# Antibody Fv designs against a DUF3848 domain protein

The target is a DUF3848 domain-containing protein from Eubacteriales: MTKQQMKVVAQAEHEMFCLRDLLEGSVPAKVMNRAYEYVIKQDLLSVLRETPLTHQQLSVLTPQRRPLDFLYRLWLKTEYSHIDALRSAVRRETRRIYLKRQTEAFRKEHPMG

The starting antibody Fv is: VH: QVQLQESGAELVRPGASVKLSCKASGYIFTLDYVNWVKQRPGQGLEWIGNINPRSGKTNYNQKFKDKATLTVDKSSNTAYIQLSSPTSEDSAVYYCTRGYLGFDYWGQGTTLTVSA VL: DIQLTQSPALMSASPGEKVTMTCSASSSDGFMYWYQQKPRSSPKPWIYLDDQLISGVPARFSGSGSGTSYSLTISSMEAEDAATYYCQQLSESSSTFGGGTKLELK

Predicted complex (target, then binder):
């Protein structure tokens, strides 16, 4: 990880610490209303830790005192929907389990010699 | 609130393998690294290594690469350090701590005593 | 690998005194983090990114430095500041602590 990216990650780590501290002092309803923000910002922090970024990409982030909030706001403007990924996972996993159960049931009815 | 609850003090004989635990709560365990840090009585801190609980990927301080093995159990939100062939040099307090660059939350420490 | 040398290993200060301790790195490729540890307690994060105070740390603390030379300064010593302070610098796959500076109340 480059020194430039380490600076962005360290700032994001502190931002996440502050967000958590704020939410721990909040009533449960307020915490629940920000649950999506909290989870996405945790995921964004993981992306920043694990994904090498170019100097040009990092030049957008290094001025940000709250890089997670900056990226979160950009994320909210995207047309991406995780619903398609969830739909695919549901379809794939329920079919996998069904087929596994059908194979097990067949083996019980037709023991092979 | 984030808590890292470490296992209790251990007294072991030299050579008897030992495994210390660190149970995490108050955050999503798979979204942050767990580190282990050694502190001998009256001495400074030594970083042993870390583990990414999501992938299981580890990084070790070269000094500890043949001494320590870091693992996680995602189902119980618990990180482990196993020390092979302990000697009196391994007698120390072992901390687990959360973070990648900076370490923001620390366990209370586990005292390991390796008796002659 | 980075090696960190903290100086002095031990120092004393009276209430109200300015305190400065140093951390020298063998390499300039990282940022400096600082931790405070009181007896029989785990370390607490104190300063990150060379000079940024962790939330809740008193404003009398400051960090400074760049490259291979860093310092932690207390503008006016208070009794509660008596502790051991560790510097830390890390690379992508490793982390190194300094040997610590024990600060005692005179």
């Amino acid at each position: 990880m480059t020194k430039q990216q380490m600076k962005v990650v360290a700032q994001a780590e502190h931002e996440m610490f502050c967000l958590r501290d704020l939410l721990e002092g909040s009533v449960p309803a307020k915490v629940m209303n920000r649950a999506y923000e909290y989870v996405i910002k945790q995921d964004l922090l993981s992306v920043l830790r694990e994904t090498p970024l170019t100097h040009q990409q990092l030049s957008v982030l290094t001025p940000q005192r709250r890089p997670l909030d900056f990226l979160y706001r950009l994320w909210l403007k995207t047309e991406y929907s995780h619903i398609d990924a969830l739909r695919s996972a549901v379809r794939r996993e329920t079919r996998r389990i069904y087929l596994k159960r059908q194979t097990e049931a067949f083996r019980k009815e037709h023991p092979m010699g | 609130q984030v808590q890292l609850q470490e296992s209790g003090a251990e007294l072991v004989r030299p050579g008897a393998s030992v495994k210390l635990s660190c149970k995490a709560s108050g955050y999503i365990f798979t979204l942050d690294y767990v580190n282990w840090v050694k502190q001998r009585p009256g001495q400074g801190l030594e970083w042993i290594g870390n583990i990414n609980p999501r992938s299981g990927k580890t990084n070790y301080n070269q000094k500890f690469k043949d001494k320590a093995t870091l693992t996680v159990d995602k189902s119980s939100n618990t990180a482990y350090i196993q020390l092979s062939s302990p000697t009196s040099e391994d007698s120390a307090v072992y901390y687990c701590t959360r973070g990648y660059l900076g370490f923001d939350y620390w366990g209370q420490g586990t005292t390991l005593t390796v008796s002659a | 690998d980075i090696q960190l040398t903290q100086s002095p290993a031990l120092m004393s200060a009276s209430p109200g005194e300015k305190v400065t301790m140093t951390c020298s790195a063998s390499s300039s490729d990282g940022f400096m983090y600082w931790y405070q540890q009181k007896p029989r307690s785990s370390p607490k994060p104190w300063i990150y990114l060379d000079d940024q105070l962790i939330s809740g740390v008193p404003a009398r603390f400051s960090g400074s430095g760049s490259g291979t030379s860093y310092s932690l300064t207390i503008s006016s010593m208070e009794a509660e500041d008596a502790a051991t302070y560790y510097c830390q610098q890390l690379s992508e796959s490793s982390s190194t602590f300094g040997g610590g500076t024990k600060l005692e109340l005179k």

The site is largely helical. The heavy CDR-H3 loop meets target Met6, Val9, Ala10, Glu13 and Phe17, while CDR-H1 and CDR-H2 reach target Gln42, Arg49 and Glu50. The light chain covers target Lys3, Lys7, Ala10 and His14.

Numbering is sequential along each chain. Antibody residues are marked heavy or light, and unmarked residues are the target's. Each design modifies the incumbent, the best design so far. All structures and binding outcomes here come from computation, not measurement.

## Heavy Leu101Arg and light Ser28Leu

Heavy Leu101 rests against Met6, Val9, Ala10 and Glu13, and light Ser28 makes a backbone hydrogen bond to Lys3. Relative to the starting design, the pair greatly weakens the predicted association, leaving no reliable binding mode. Arginine may suit this mostly nonpolar patch poorly, though either substitution could be responsible.

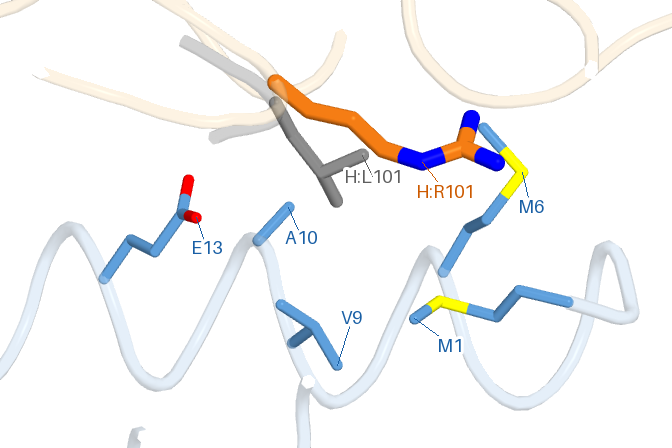
Heavy Leu101Arg overlaid on the earlier pose near Met6, Val9, Ala10 and Glu13, with the old side chain gray, the new one orange and target residues blue. Dashes in these pictures mark polar contacts in a single prediction; some don't hold up in repeat predictions, and the text doesn't count them.

## Heavy Tyr33Leu and heavy Arg54Gln

Heavy Tyr33 grazes Arg49 and Glu50, and heavy Arg54 forms a salt bridge with Glu50. With these substitutions, the Fv may well bind far less avidly, as the model cannot place it with confidence. Glutamine removes a charge, but losing the tyrosine, which may support the loops, could matter as much.

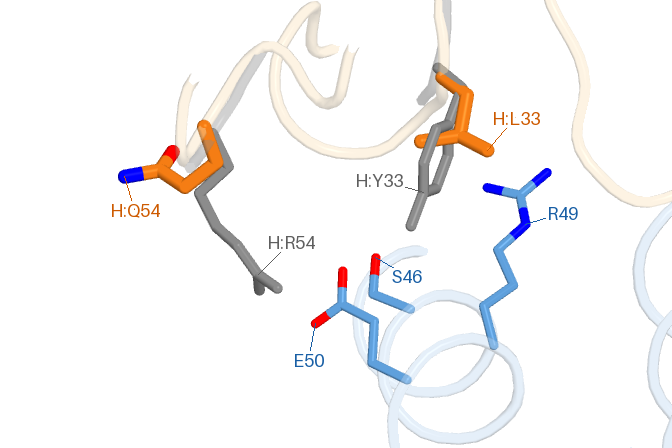
Heavy Arg54Gln and Tyr33Leu overlaid on the earlier pose near Ser46, Arg49 and Glu50.

## Heavy Asp32Glu and heavy Asp104Asn

Heavy Asp32 pairs with Arg49, and heavy Asp104 lies against Phe17. The thing to know about this design is that it strengthens the modelled interaction, becoming the incumbent. Both contacts persist, so they do not explain the gain. A neutral amide may be easier to bury beside phenylalanine than a carboxylate, but neither substitution is tested alone.

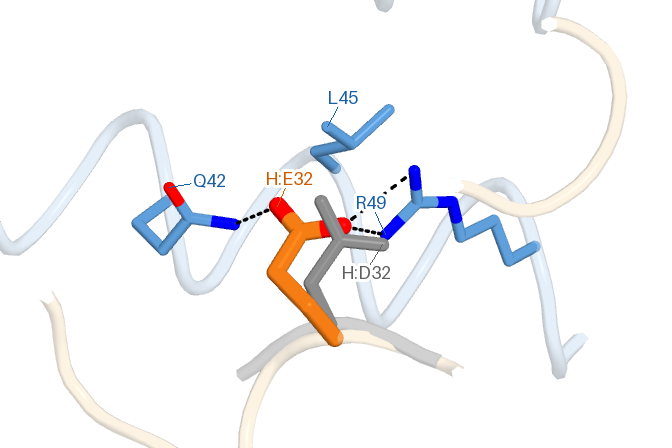
Heavy Asp32Glu beside Gln42, Leu45 and Arg49.

## Heavy Asn52His and heavy Tyr100Leu

Heavy Asn52 now only brushes Glu50, while heavy Tyr100 leans on Met1 and Arg49. The combination is strongly unfavorable for predicted binding and yields no dependable complex. Histidine might crowd CDR-H2, or leucine might leave a gap in this version of CDR-H3.

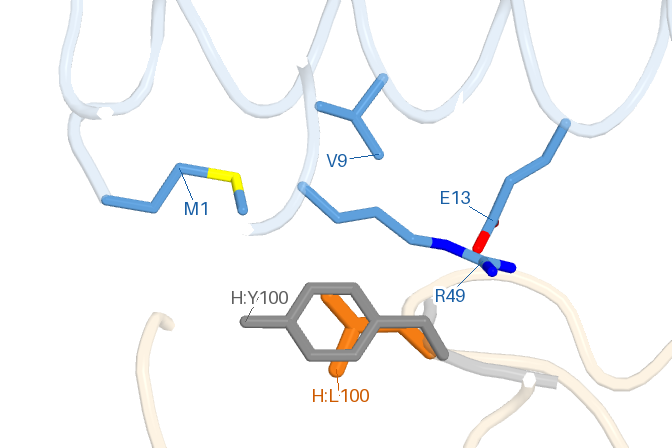
Heavy Tyr100Leu near Met1, Val9, Glu13 and Arg49.

## Light Tyr48Pro and light Leu49Tyr

Light Tyr48, a framework residue, hydrogen bonds to Gln11 and lies against Gln11 and His14. Light Leu49 touches Lys7 and Ala10. Relative to the incumbent, this design weakens the computed association.

Light Pro48 makes no steady contact, and light Tyr49 keeps only Ala10. New contacts elsewhere, including a hydrogen bond from light Gln52 to His14, apparently cannot replace what is lost.

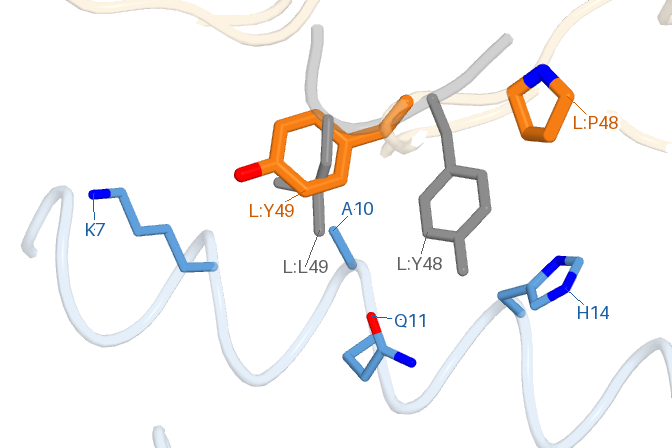
Light Leu49Tyr and Tyr48Pro beside Lys7, Ala10, Gln11 and His14.

## Heavy Tyr100His and light Gly30Phe

Heavy Tyr100 contacts Met1 and Arg49, and light Gly30 skims Lys3. With this pair, the Fv is expected to bind much less avidly, and its placement is uncertain. Histidine may be too polar for its position, or phenylalanine too large for CDR-L1.

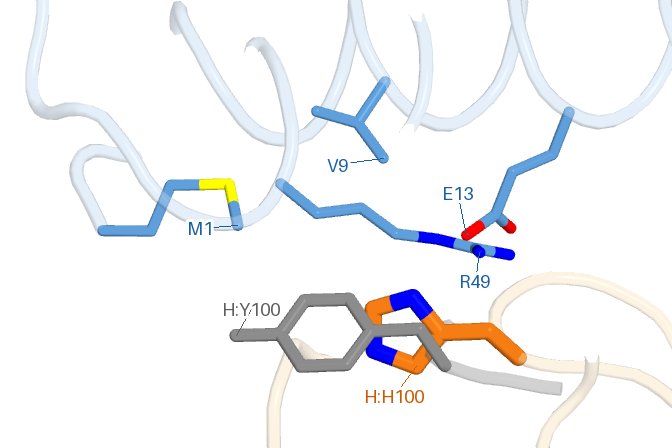
Heavy Tyr100His near Met1, Val9, Glu13 and Arg49.

## Heavy Tyr105Trp and light Gly30Gln

Heavy Tyr105 sits against Phe17, and light Gly30 is at the edge of Lys3. These substitutions sharply weaken the predicted interaction, and no trustworthy complex emerges. Both add bulk, so crowding is plausible. This is also the second poor result with a long or large side chain at light position 30.

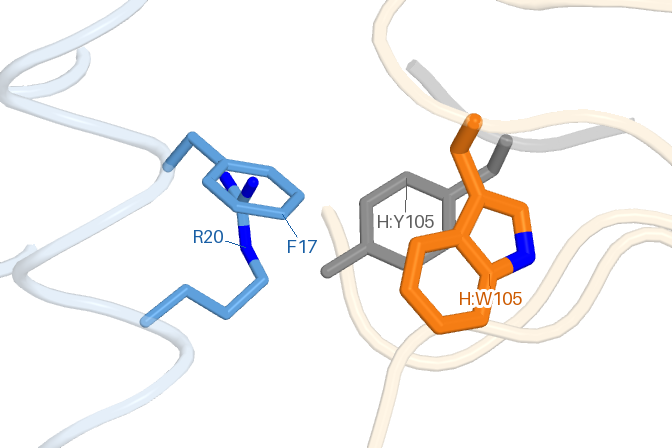
Heavy Tyr105Trp near Phe17 and Arg20.

## Heavy Gly26Val and light Asp29Ser

Heavy Gly26 hydrogen bonds to Arg20 through its backbone, while light Asp29 has only marginal contact with Lys3. The design is highly unfavorable for modelled binding, with no settled orientation. Valine cannot readily adopt every backbone shape open to glycine and may distort the loop, although the lost charge near Lys3 could also contribute.

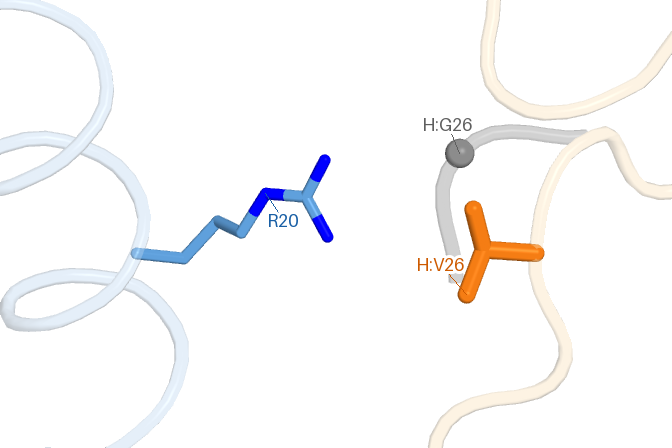
Heavy Gly26Val overlaid on the earlier pose near Arg20.

## Light Ser28Ala and light Ser55Thr

Light Ser28 has a backbone hydrogen bond to Lys3, and light Ser55 grazes His14 and Cys18. Relative to the incumbent, the predicted association is essentially unaltered, and neither substitution is kept.

Light Ala28 retains the backbone bond, suggesting that the serine hydroxyl is dispensable. Light Thr55 adds hydrogen bonding to His14 without an evident overall benefit.

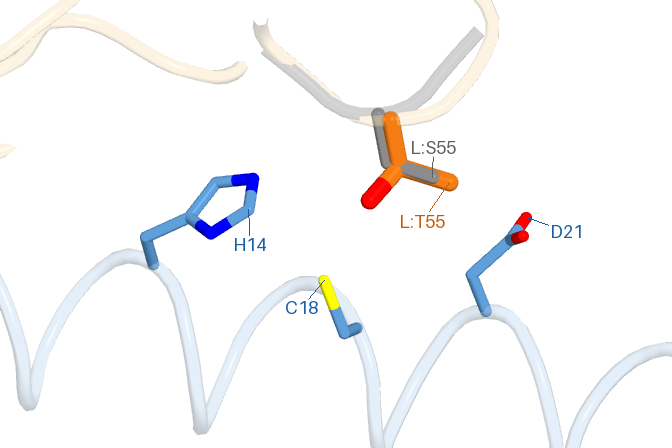
Light Ser55Thr beside His14, Cys18 and Asp21.

## Heavy Leu31Ala and heavy Glu32Thr

Heavy Leu31 rests on Gln42, and heavy Glu32 forms a salt bridge with Arg49. With both replaced, the Fv may well bind far less avidly, and the model finds no convincing arrangement. Removing nonpolar surface and a complementary charge together probably loosens the hold of CDR-H1.

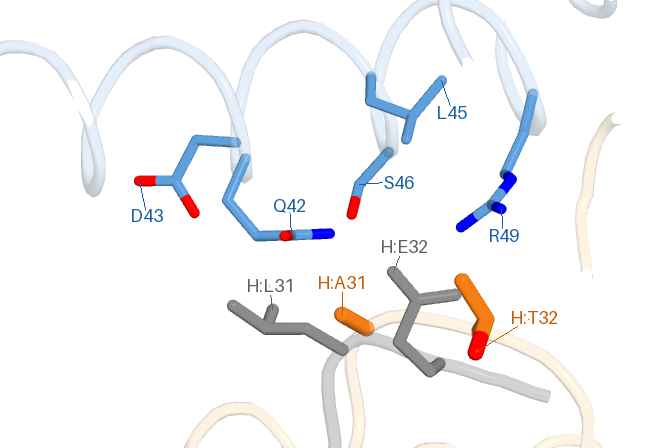
Heavy Leu31Ala and Glu32Thr overlaid on the earlier pose near Gln42, Ser46 and Arg49.

## Heavy Tyr100Leu and heavy Gly102Leu

Heavy Tyr100 touches Met1 and Arg49, and heavy Gly102 offers a backbone hydrogen bond to Glu13. This pair strengthens the computed interaction and becomes the incumbent.

Heavy Leu100 gives up Met1, keeps Arg49 and adds a backbone bond to Glu13. Heavy Leu102 retains its backbone bond and nestles against Glu13 and His14, plausibly filling space that glycine leaves empty. Heavy Leu101 loses its packing with Glu13, while new hydrogen bonds link heavy Leu31 to Arg49 and light Glu92 to the Met1 backbone.

Heavy Tyr100Leu also appears in the poorly scoring design with heavy Asn52His, so either that histidine is harmful or heavy Leu100 needs its new neighbor.

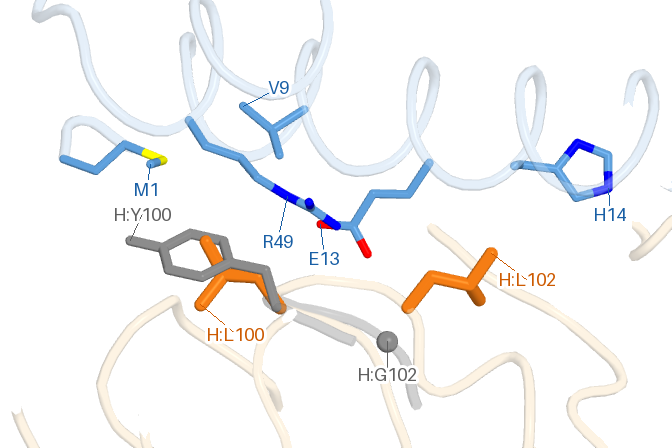
Heavy Tyr100Leu and Gly102Leu beside Met1, Glu13, His14 and Arg49.

## Light Tyr33Arg and light Leu49Phe

Light Tyr33 brushes Ala10, and light Leu49 lies against Lys7, Ala10 and Gln11. The pair is strongly unfavorable for predicted binding.

Both positions keep their partners, but heavy Leu102 loses its packing with Glu13 and His14, and light Tyr48 its hydrogen bond to Gln11. The new side chains may therefore displace their neighbors. Both designs with an aromatic at light position 49 fare poorly, though each carries another substitution.

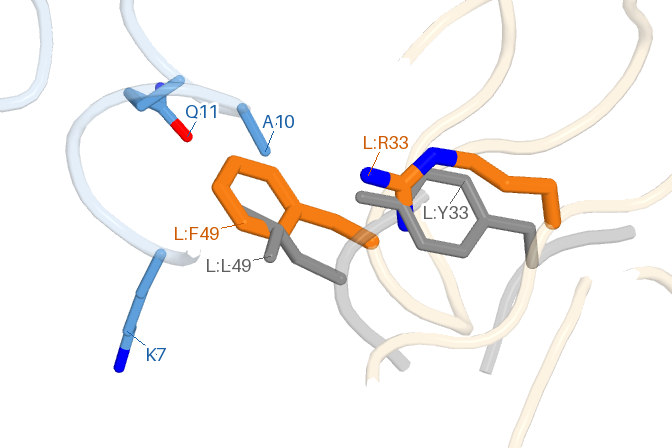
Light Leu49Phe and Tyr33Arg beside Lys7, Ala10 and Gln11.

## Heavy Gly99Tyr and light Leu53Tyr

Heavy Gly99 skims Glu13 and Arg49, and light Leu53 skims His14. Relative to the incumbent, these tyrosines greatly weaken the modelled association, leaving the binding mode unresolved. Sparse contact need not mean spare room, and a ring at heavy position 99 could disturb the adjoining backbone that binds Glu13.

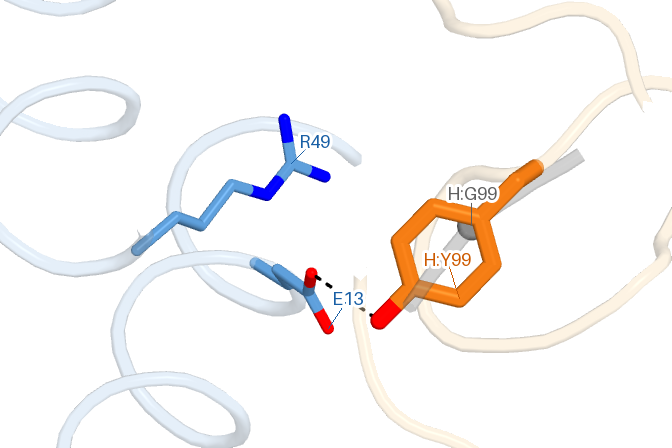
Heavy Gly99Tyr near Glu13 and Arg49.

## Heavy Glu32Asp and light Gly30Thr

Heavy Glu32 pairs with Arg49, and light Gly30 has slight contact with Lys3. With these substitutions, the Fv is predicted to bind more avidly, and both are carried forward.

The restored heavy Asp32 keeps the salt bridge, despite lying near the like charge of Glu13. Light Thr30 only grazes Lys3 and Met6. Elsewhere, heavy Arg54 regains its salt bridge with Glu50 and light Tyr33 settles against Ala10, while heavy Val2 loses Arg20 and light Phe31 loses Met6. The gain may reflect a small shift across the interface, and cannot be assigned to either substitution.

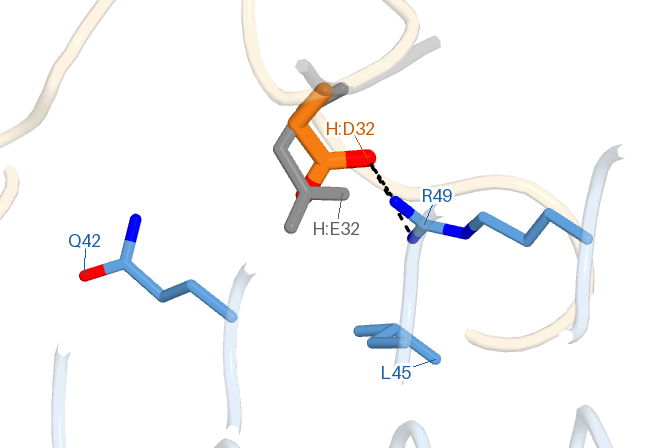
Heavy Glu32Asp beside Gln42, Leu45 and Arg49.

## Heavy Leu100Ile and heavy Leu102Ile

Both heavy leucines make backbone hydrogen bonds to Glu13, with heavy Leu100 against Arg49 and heavy Leu102 against His14. The thing to know about these isoleucines is that they leave the predicted interaction about the same, so the incumbent stands.

Heavy Ile100 keeps Arg49 but loses its backbone bond, while heavy Ile102 keeps its contacts and adds Ala10. Aliphatic bulk seems to matter more here than exact branching.

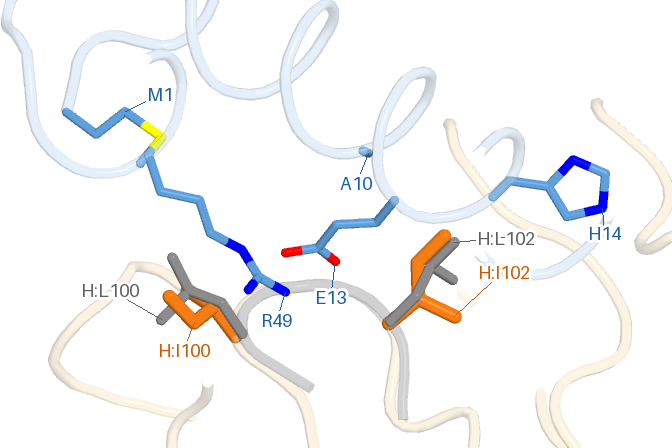
Heavy Leu102Ile and Leu100Ile beside Ala10, Glu13, His14 and Arg49.

## Light Asp29Gln and light Phe31Asp

Light Asp29 brushes Lys3 and Met6, and light Phe31 lies across Lys3 and Lys7. The pair is unfavorable for computed binding.

Light Asp31 forms a salt bridge with Lys7 but loses Lys3, and the backbone bond to Lys3 passes from light Ser28 to light Gln29. An exposed salt bridge may be worth less than a ring covering the lysines' hydrocarbon stems, although the substitution at light position 29 could share the blame.

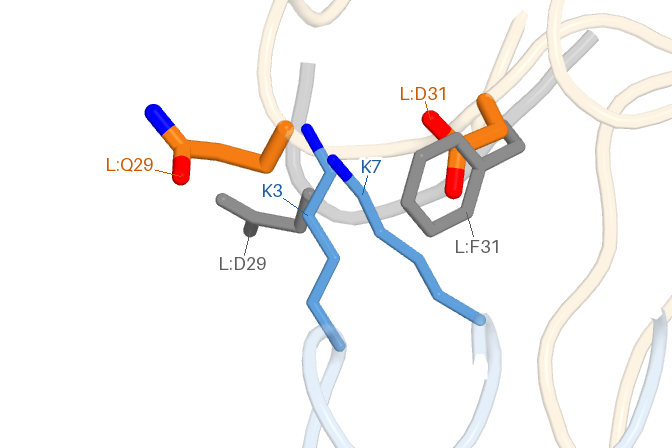
Light Phe31Asp and Asp29Gln beside Lys3 and Lys7.

## Heavy Arg54Lys and light Ser55Thr

Heavy Arg54 pairs with Glu50, and light Ser55 now has a backbone hydrogen bond to His14. Relative to the incumbent, the modelled association hardly changes, and the design is not adopted.

Heavy Lys54 makes no steady contact, while light Thr55 keeps the backbone bond and reaches Phe17 and Cys18. Either the effects cancel or the Glu50 salt bridge contributes little.

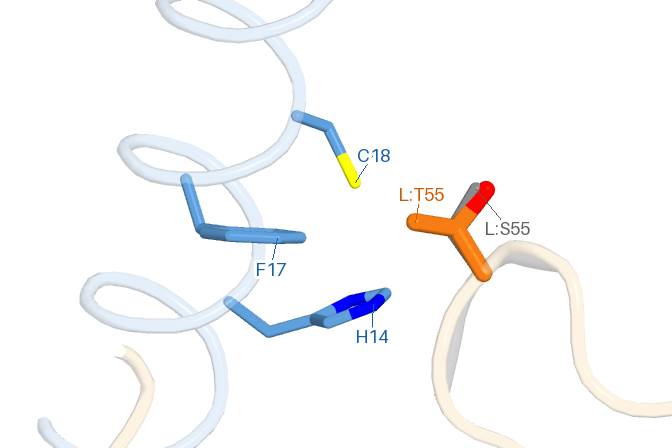
Light Ser55Thr beside His14, Phe17 and Cys18.

## The resulting design and what the target wants

The best design overall is the one made with heavy Glu32Asp and light Gly30Thr: VH: QVQLQESGAELVRPGASVKLSCKASGYIFTLDYVNWVKQRPGQGLEWIGNINPRSGKTNYNQKFKDKATLTVDKSSNTAYIQLSSPTSEDSAVYYCTRGLLLFNYWGQGTTLTVSA VL: DIQLTQSPALMSASPGEKVTMTCSASSSDTFMYWYQQKPRSSPKPWIYLDDQLISGVPARFSGSGSGTSYSLTISSMEAEDAATYYCQQLSESSSTFGGGTKLELK

It differs from the start by heavy Tyr100Leu, Gly102Leu and Asp104Asn and light Gly30Thr. Its predicted binding is far better, and its interface is modelled with confidence.

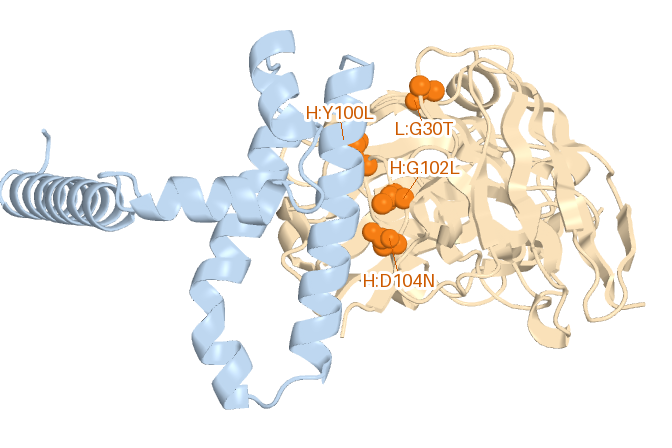
The final complex, with the target pale blue, the Fv pale orange and side chains that differ from the start as orange spheres.

The predictions favor an aliphatic CDR-H3 tip whose backbone hydrogen bonds to Glu13. Heavy Leu101 covers Met6, Val9 and Ala10, flanked by leucine or isoleucine at heavy positions 100 and 102 against Arg49 and His14. Heavy Asn104 and Tyr105 meet Phe17. In CDR-H1, the preferred designs keep heavy Gly26 by Arg20, heavy Leu31 on Gln42 and either acidic residue at heavy position 32 for Arg49.

On the light chain, the predictions favor Phe31 over the target's lysines, Tyr48 against Gln11 and His14, and Leu49 over Ala10. Light positions 28 and 55 appear to tolerate small, conservative substitutions.

Because every design changes two residues, the warnings are provisional. The models argue against arginine at heavy position 101 or light position 33, aromatics at heavy position 99 or light position 49, and large side chains at light position 30. They also discourage giving up established packing for the sake of a new salt bridge.